# A nanobody meets the helices of histidinol-phosphatase

The target is histidinol-phosphatase from Actinomycetes: MSDDRAARIGLALRLAERAGVLSKHYFEDGTLSVQTKRDGTPVTEADREIEQTMRDAVAAHFPHDGFVGEEFPDDDGDSGYTWIVDPIDGTKSFVRGVPLYANLIALQEGDEIVFGIINMPSAGIVVHAERGKGCFRNGAPVRVSDRTTLDGAYVMATWLEDWEPEVVGDLRTQGVTVRTWGDAFGYAMVACGFADAVVDYTTQPYDLAPMPVIIEEAGGRFSSLDGRRVFNGGNGIASNGLIHEALRTYVTAPLAGHQDRRGVRL

The starting binder is a nanobody of 116 residues: EVQLVESGGGLVQAGGSLRLFCAASGFTVGDYGIAWLRQAPGKRREWVALIEPDGSTRYADSVKDRFTISRDNAKNTVSLQMNSLKPEDTAIYFCARLDEDFFDLWGQGTQVTVSS

Predicted complex (target, then binder):
Amino acid sequence: MSDDRAARIGLALRLAERAGVLSKHYFEDGTLSVQTKRDGTPVTEADREIEQTMRDAVAAHFPHDGFVGEEFPDDDGDSGYTWIVDPIDGTKSFVRGVPLYANLIALQEGDEIVFGIINMPSAGIVVHAERGKGCFRNGAPVRVSDRTTLDGAYVMATWLEDWEPEVVGDLRTQGVTVRTWGDAFGYAMVACGFADAVVDYTTQPYDLAPMPVIIEEAGGRFSSLDGRRVFNGGNGIASNGLIHEALRTYVTAPLAGHQDRRGVRL
Amino acid sequence: EVQLVESGGGLVQAGGSLRLFCAASGFTVGDYGIAWLRQAPGKRREWVALIEPDGSTRYADSVKDRFTISRDNAKNTVSLQMNSLKPEDTAIYFCARLDEDFFDLWGQGTQVTVSS
């Protein structure tokens, strides 16, 4: 069992490195940056190429594993392992030349995420964690922050247009700084203790799959906005754990007693 | 020049058989893992079979017991014997060289069409 997991983790790290090379190539291609903004084609080609490359490699090594990605239908497996990938997370950063996009890989064993990677090739950052073995940034151990209150906290947002306007104002009156250093970078910052939390109101499962193990192994807490410990609830909140419930109360307050835009009931 | 060239594709009735060949040039086929992959119209590419340098083989569940991959070191070729063909086996079939974890060399593909 653990030898089989270790071999998969080894492959996951090498897949992230190859995905990094491929995505960085597209990111730095001067002719594609103009075409990407107008028709979206180069980004779609990068996503498809990276996902297909990962699928081919996984199939060659672990033909009975499941595979969930962004660009192609899911593959069921019968090994008990499922790969969950997002070839390029942070697409708006990618198409705008902002180097904060990431390649995301999660390895699911049964019902649990046992390994996760955030790879940011243009920023030179790789964050990864295996369940029970801690969280690492570029080979060095990392932990979440130790802030116990919202006052002075840094909270990352991805899609500010998804936030009710009053939430940002209410957080400011509590002494919170909201920044848009979001997407996977926001989760990497929380794991490393550089931010205190990140809140995403709208996500796909492959956007968040690596985050539970990464955040929890760094000593933090990950949940959906309704408090469940799931990555596939359509939203997510990660924090140092100490401010998690206080923050969750504020970011869900406009939705109390009503269904939110995405069906989350509090 | 380093290349792979597929041949042997064609039209065959369901239940029939077909043998595909992959000829390697510029490298020794026995030094690498060589795989067959396929892509049906409107679908993603999927892995079919692999033969390793040591001669061990692996197959996708959808083709297991129907397809056989083999290598001829003297001719520097890999072949895929396809038996009991089904309409869902219709695809362009590619051979590819596996360099450790990734496929780094691809053939142009050969069409296989299985009529019902």

Residues are numbered sequentially along each chain, not by an antibody scheme. All structures and binding effects here are computed estimates that only experiments could confirm.

The site is mostly helical. One stretch of the target supplies Leu11, Arg14, Leu15 and Arg18. Another runs from Gln52 to His61 and includes Asp56 and the small side chains of Ala57, Ala59 and Ala60. Loop residues such as Pro63, Phe72 and Asp75 complete the surface.

The nanobody's third binding loop, CDR3, reaches both stretches, while Arg58 in CDR2 hydrogen-bonds to the backbone of target Ala60. The framework takes part too: its Arg44 and Arg45 form salt bridges with target Asp75 and Asp56, respectively, and its Trp47 rests against target Ala59 and Pro63. Each trial mutates the current lead, meaning the best design so far.

## CDR3 beside the target's Arg14 and Arg18

Trial 1 makes p.Asp101Leu in CDR3, and the result is a poorer predicted binder. The aspartate lies against target Leu11 and Arg14, with a salt bridge to Arg14 and a hydrogen bond to target His61. Leucine keeps the packing and has a backbone hydrogen bond to His61, but it cannot pair with a charge. Among other shifts nearby, binder Glu100 loses its own backbone bond to His61. These polar losses may explain the setback in this sequence context, and the starting design remains the current lead.

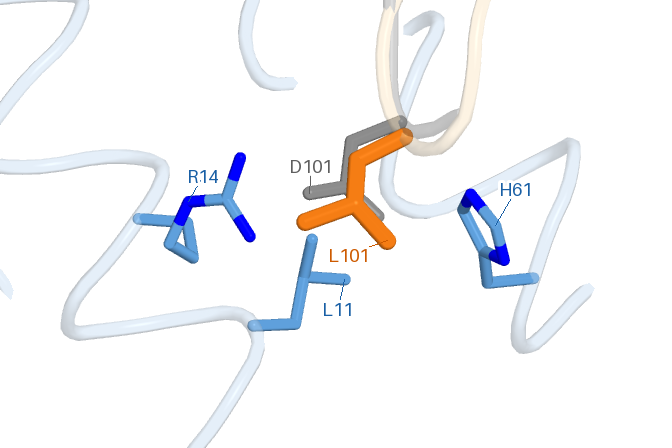
The p.Asp101Leu mutation, with the old side chain in gray, the new one in orange, and target Leu11, Arg14 and His61 in blue. Throughout, dashed lines are the polar contacts of just the one model drawn; the discussion ignores those that don't recur across predictions.

Trial 2 changes the next residue with p.Phe102Glu, which leaves the nanobody far less likely to bind, by the model. The phenylalanine spans both helical stretches, touching target Leu15, Arg18, Thr53 and Ala57. The variant cannot be placed reliably on the target, so its contacts are unknown. Glutamate might seem a natural partner for Arg18, but much of this patch is nonpolar, and stripping water from a carboxylate there is probably costly.

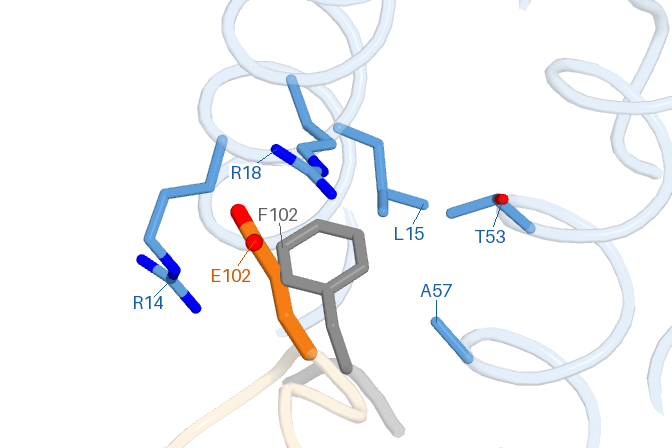
The p.Phe102Glu mutation beside target Arg14, Leu15, Arg18, Thr53 and Ala57.

In trial 3, p.Glu100Leu/p.Phe102Ser gives a much poorer predicted binder than the starting design. Before the change, binder Glu100 has a backbone hydrogen bond to target His61, and Phe102 covers the patch around target Leu15. Afterwards, no dependable complex emerges. Serine may be too small and polar to stand in for the ring, though the effects of the two mutations cannot be separated.

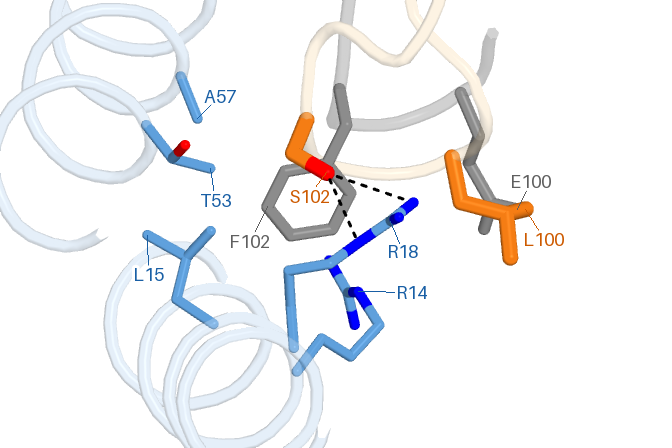
The p.Glu100Leu/p.Phe102Ser pair with target Arg14, Leu15, Arg18, Thr53 and Ala57.

Trial 4 introduces p.Phe102Leu and yields a better predicted binder, which becomes the current lead. Leucine stays against target Leu15 and Arg18 but no longer reaches Thr53 or Ala57. Elsewhere, binder Leu37 now meets target Asp56, and binder Trp47 meets target Ala60. The hydrogen bonding to target His61 rearranges, and binder Asp61 no longer sits near the like charge of target Asp78. A smaller side chain that is still hydrophobic may let the whole nanobody settle more comfortably, even though it touches less itself.

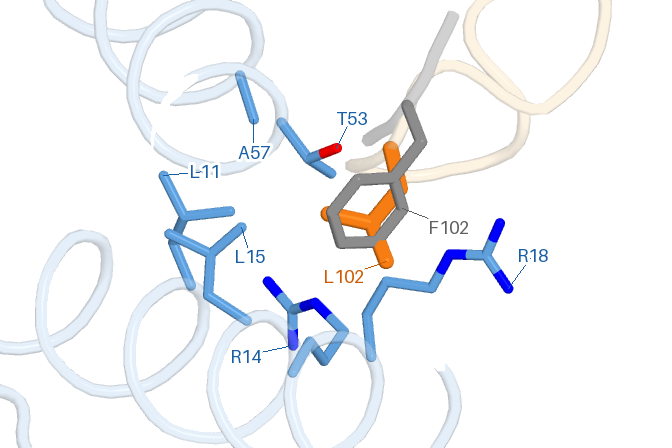
The p.Phe102Leu mutation among target Leu11, Arg14, Leu15, Arg18, Thr53 and Ala57.

With p.Leu102Tyr, trial 5 is about as likely to bind as the current lead, by the model. Tyrosine keeps the contact with target Arg18 and gives up Leu15, while binder Glu100 regains its backbone bond to target His61. The gain and loss may roughly cancel, and the position seems to accept either an aliphatic or an aromatic surface. Leu102 is carried forward.

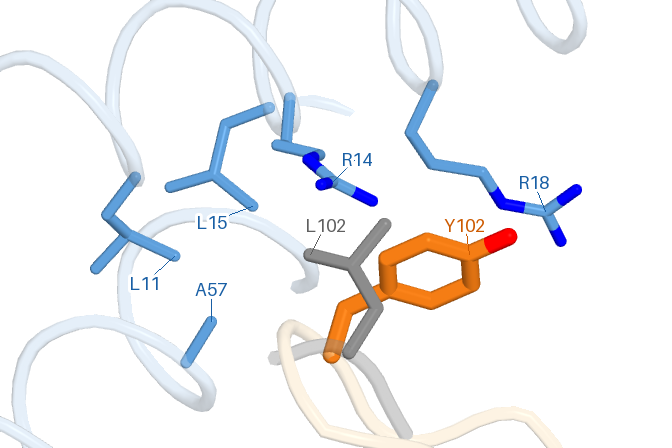
The p.Leu102Tyr mutation with target Leu11, Arg14, Leu15, Arg18 and Ala57.

## CDR3 around the target's Ala60 and His61

Trial 6, p.Leu98Tyr, produces a far poorer predicted binder. In the current lead, this leucine near the start of CDR3 only grazes target His61, and with tyrosine the model finds no convincing way to seat the nanobody. So slight a contact does not explain so large a drop. The bulkier ring might disturb the shape of the loop itself.

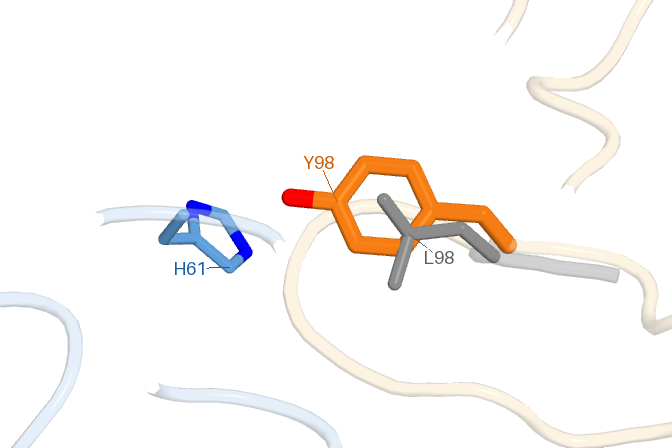
The p.Leu98Tyr mutation next to target His61.

Trial 7 tests p.Phe103Ile, and the model makes binding much less likely. This CDR3 phenylalanine lies against target Asp56 and Ala60, a helical turn apart, whereas the isoleucine variant has no trustworthy bound structure. Both side chains are hydrophobic, so shape is a plausible cause. A flat ring can lie over the shallow surface at an alanine in a way that a branched chain may not.

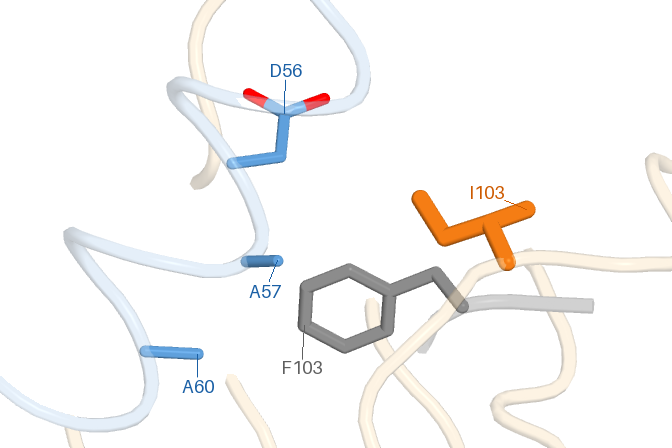
The p.Phe103Ile mutation facing target Asp56, Ala57 and Ala60.

Trial 8 combines two CDR3 mutations, p.Glu100Lys/p.Asp101Leu, and the design is more likely to bind, by the model. Both join Leu102 in the current lead. Where Glu100 only brushes target His61, Lys100 makes a backbone hydrogen bond to target Arg14. Leu101 gives up the aspartate's salt bridge and packing with Arg14, but keeps the contacts with target Leu11 and His61, including the backbone bond. Binder Leu102 now touches Arg14 as well.

The same p.Asp101Leu is a setback in trial 1, so its neighbors appear to matter. Perhaps leucine suits the nonpolar Leu11 once the rest of the loop engages Arg14 differently. Positions 100 and 102 both differ from that earlier variant, however, and the lysine is not tested alone, so the gain belongs to the pair.

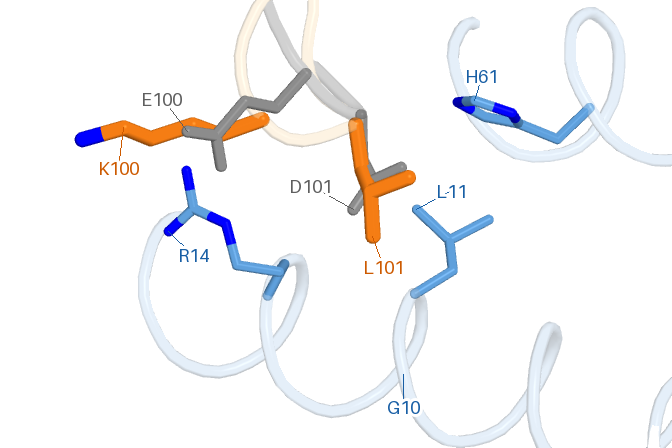
The p.Glu100Lys/p.Asp101Leu pair near target Gly10, Leu11, Arg14 and His61.

In trial 9, p.Phe103His turns the current lead into a much poorer predicted binder. Histidine keeps the contact with target Asp56, trades Ala60 for Ala57 and adds a backbone hydrogen bond to target Arg18. Binder Leu50 and Leu98 also pick up packing on target Ala60 and His61, respectively. These additions do not account for the result. A smaller, more polar ring may simply be a poor substitute for phenylalanine over Ala60.

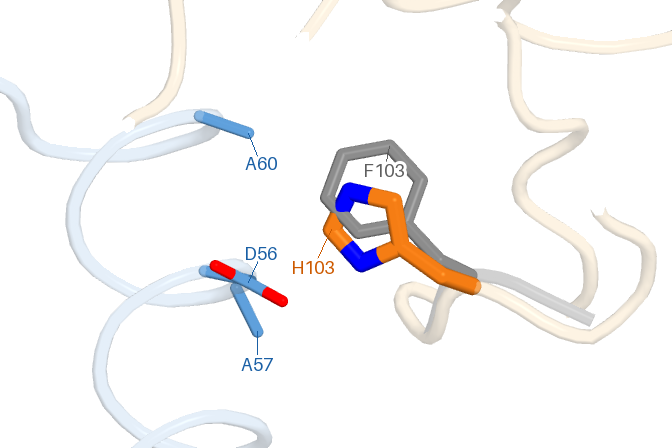
The p.Phe103His mutation alongside target Asp56, Ala57 and Ala60.

Trial 10 puts a larger ring at the same position with p.Phe103Trp, and by the model this variant is far less likely to bind. Phenylalanine's fit against target Asp56 and Ala60 gives way to an uncertain placement of the whole nanobody. Tryptophan may be too big for the space. Taken with isoleucine and histidine, it suggests that neither hydrophobicity nor aromaticity is enough without the matching size and shape.

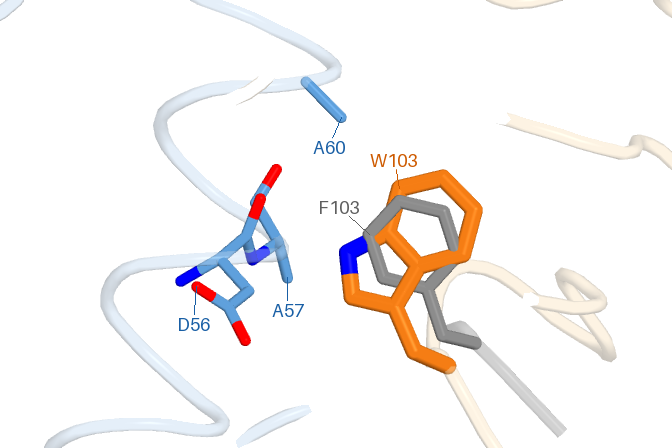
The p.Phe103Trp mutation with target Asp56, Ala57 and Ala60.

The pair in trial 11, p.Leu101Ile/p.Phe103His, makes a far poorer predicted binder. In the current lead, Leu101 touches target Leu11 and His61 while Phe103 covers target Asp56 and Ala60, but the variant's contacts cannot be read with confidence. Histidine at 103 causes a large drop by itself in trial 9 and could suffice here, so little can be concluded about isoleucine at 101.

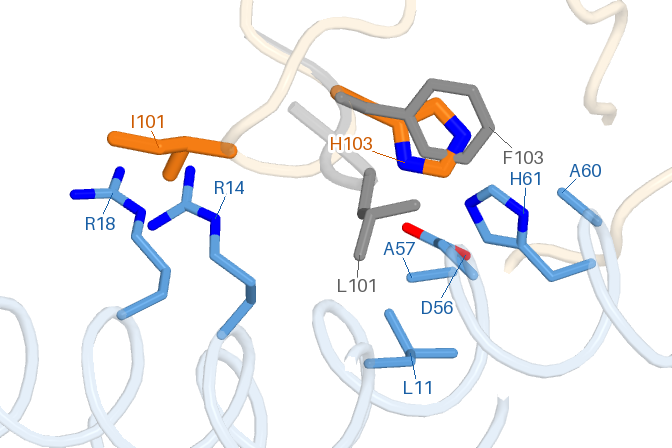
The p.Leu101Ile/p.Phe103His variant laid onto the earlier design's pose, with target Leu11, Arg14, Arg18, Asp56, Ala57, Ala60 and His61.

## CDR2 and the CDR3 contact with target Leu11

Trial 12 makes p.Tyr59Ala in CDR2, and the design is neither a clearly better nor a clearly poorer predicted binder. Neither tyrosine nor alanine holds a lasting contact with the target, which fits the lack of an effect. The current lead keeps Tyr59.

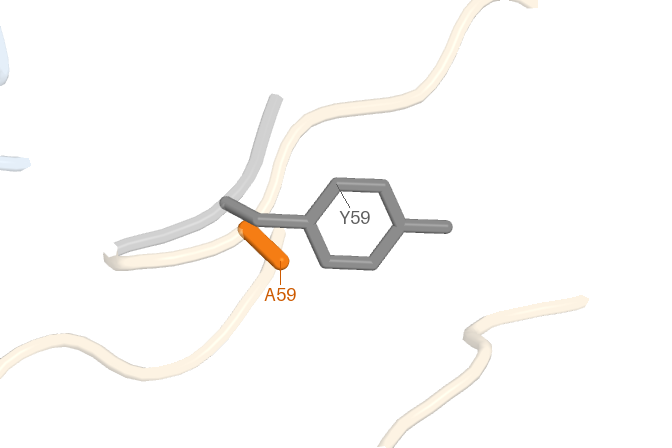
The p.Tyr59Ala mutation, with no target residue close enough to be drawn.

With p.Tyr59Ser/p.Leu101Pro, the design in trial 13 is much less likely to bind, by the model. Binder Tyr59 has no stable contact to lose, but Leu101 sits against target Leu11 and His61 and has a backbone hydrogen bond to the latter. The variant finds no well-defined position on the target. Proline restricts the backbone and lacks an amide hydrogen, making it the likelier cause, although serine at 59 is not tested alone.

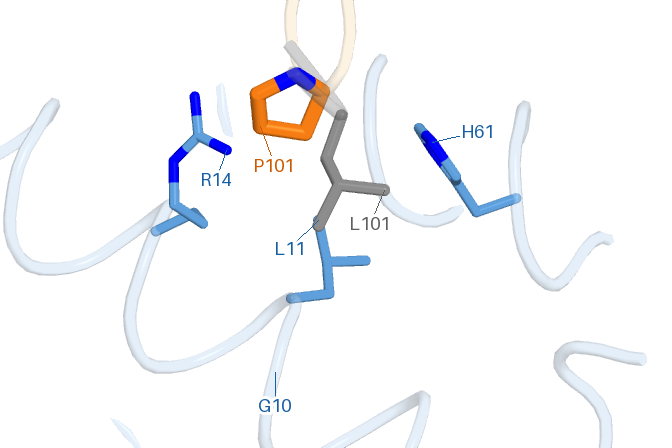
The p.Leu101Pro mutation near target Gly10, Leu11, Arg14 and His61.

Trial 14 brings in p.Arg58Tyr/p.Leu101Tyr and gives a far poorer predicted binder. In the current lead, Arg58 hydrogen-bonds to the backbone of target Ala60 and leans on Pro63, while Leu101 fits against target Leu11 and His61. No reliable arrangement is found with the tyrosines. Losing the arginine's bond, crowding at 101, or both could be responsible.

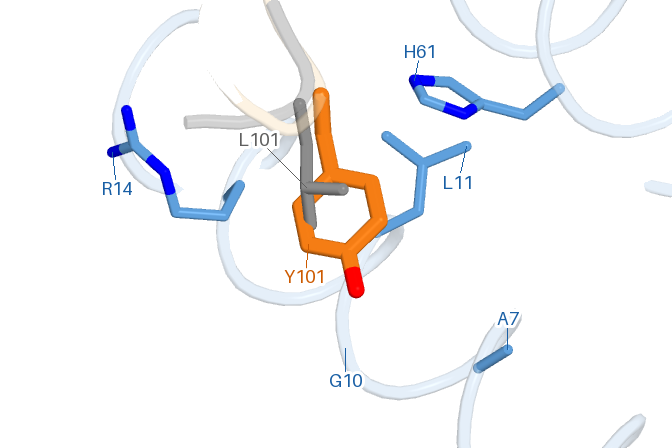
The p.Leu101Tyr mutation, with the variant laid onto the earlier design's pose, beside target Ala7, Gly10, Leu11, Arg14 and His61.

## The interface as a whole

The best design overall carries p.Glu100Lys/p.Asp101Leu/p.Phe102Leu. It is a far better predicted binder than the starting nanobody, and its interface is modelled with confidence.

Its sequence is: EVQLVESGGGLVQAGGSLRLFCAASGFTVGDYGIAWLRQAPGKRREWVALIEPDGSTRYADSVKDRFTISRDNAKNTVSLQMNSLKPEDTAIYFCARLDKLLFDLWGQGTQVTVSS

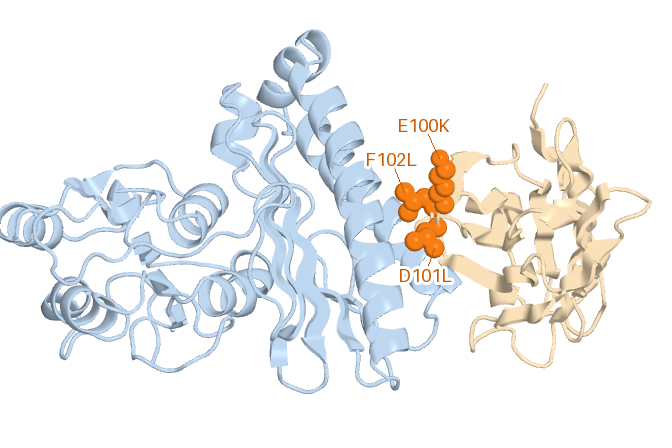
The whole final complex, with the target in pale blue, the binder in pale orange and the side chains that differ from the start as orange spheres.

Against this target, the predictions favor a CDR3 that lays well-fitted hydrophobic side chains across the helices. Binder position 103 prefers phenylalanine over target Asp56 and Ala60. Position 102 needs a substantial nonpolar surface near target Leu15 and Arg18, with leucine ahead of phenylalanine and tyrosine about level with leucine. Leu101, against target Leu11 and His61, is favored in the company of Lys100 and Leu102.

Outside CDR3, the modelled interface rests on salt bridges from binder Arg44 and Arg45, packing by Leu37 and Trp47, and the hydrogen bond from Arg58. None of these is mutated alone, so the case for keeping them comes mainly from their contacts. Binder position 59 tolerates alanine.

The predictions argue against glutamate at 102, tyrosine at 98, and isoleucine, histidine or tryptophan at 103. Serine at 102, proline or tyrosine at 101, and tyrosine at 58 are also suspect, though each appears only in a pair. They likewise discourage trading the Asp101 salt bridge for leucine while leaving the rest of the starting loop unchanged.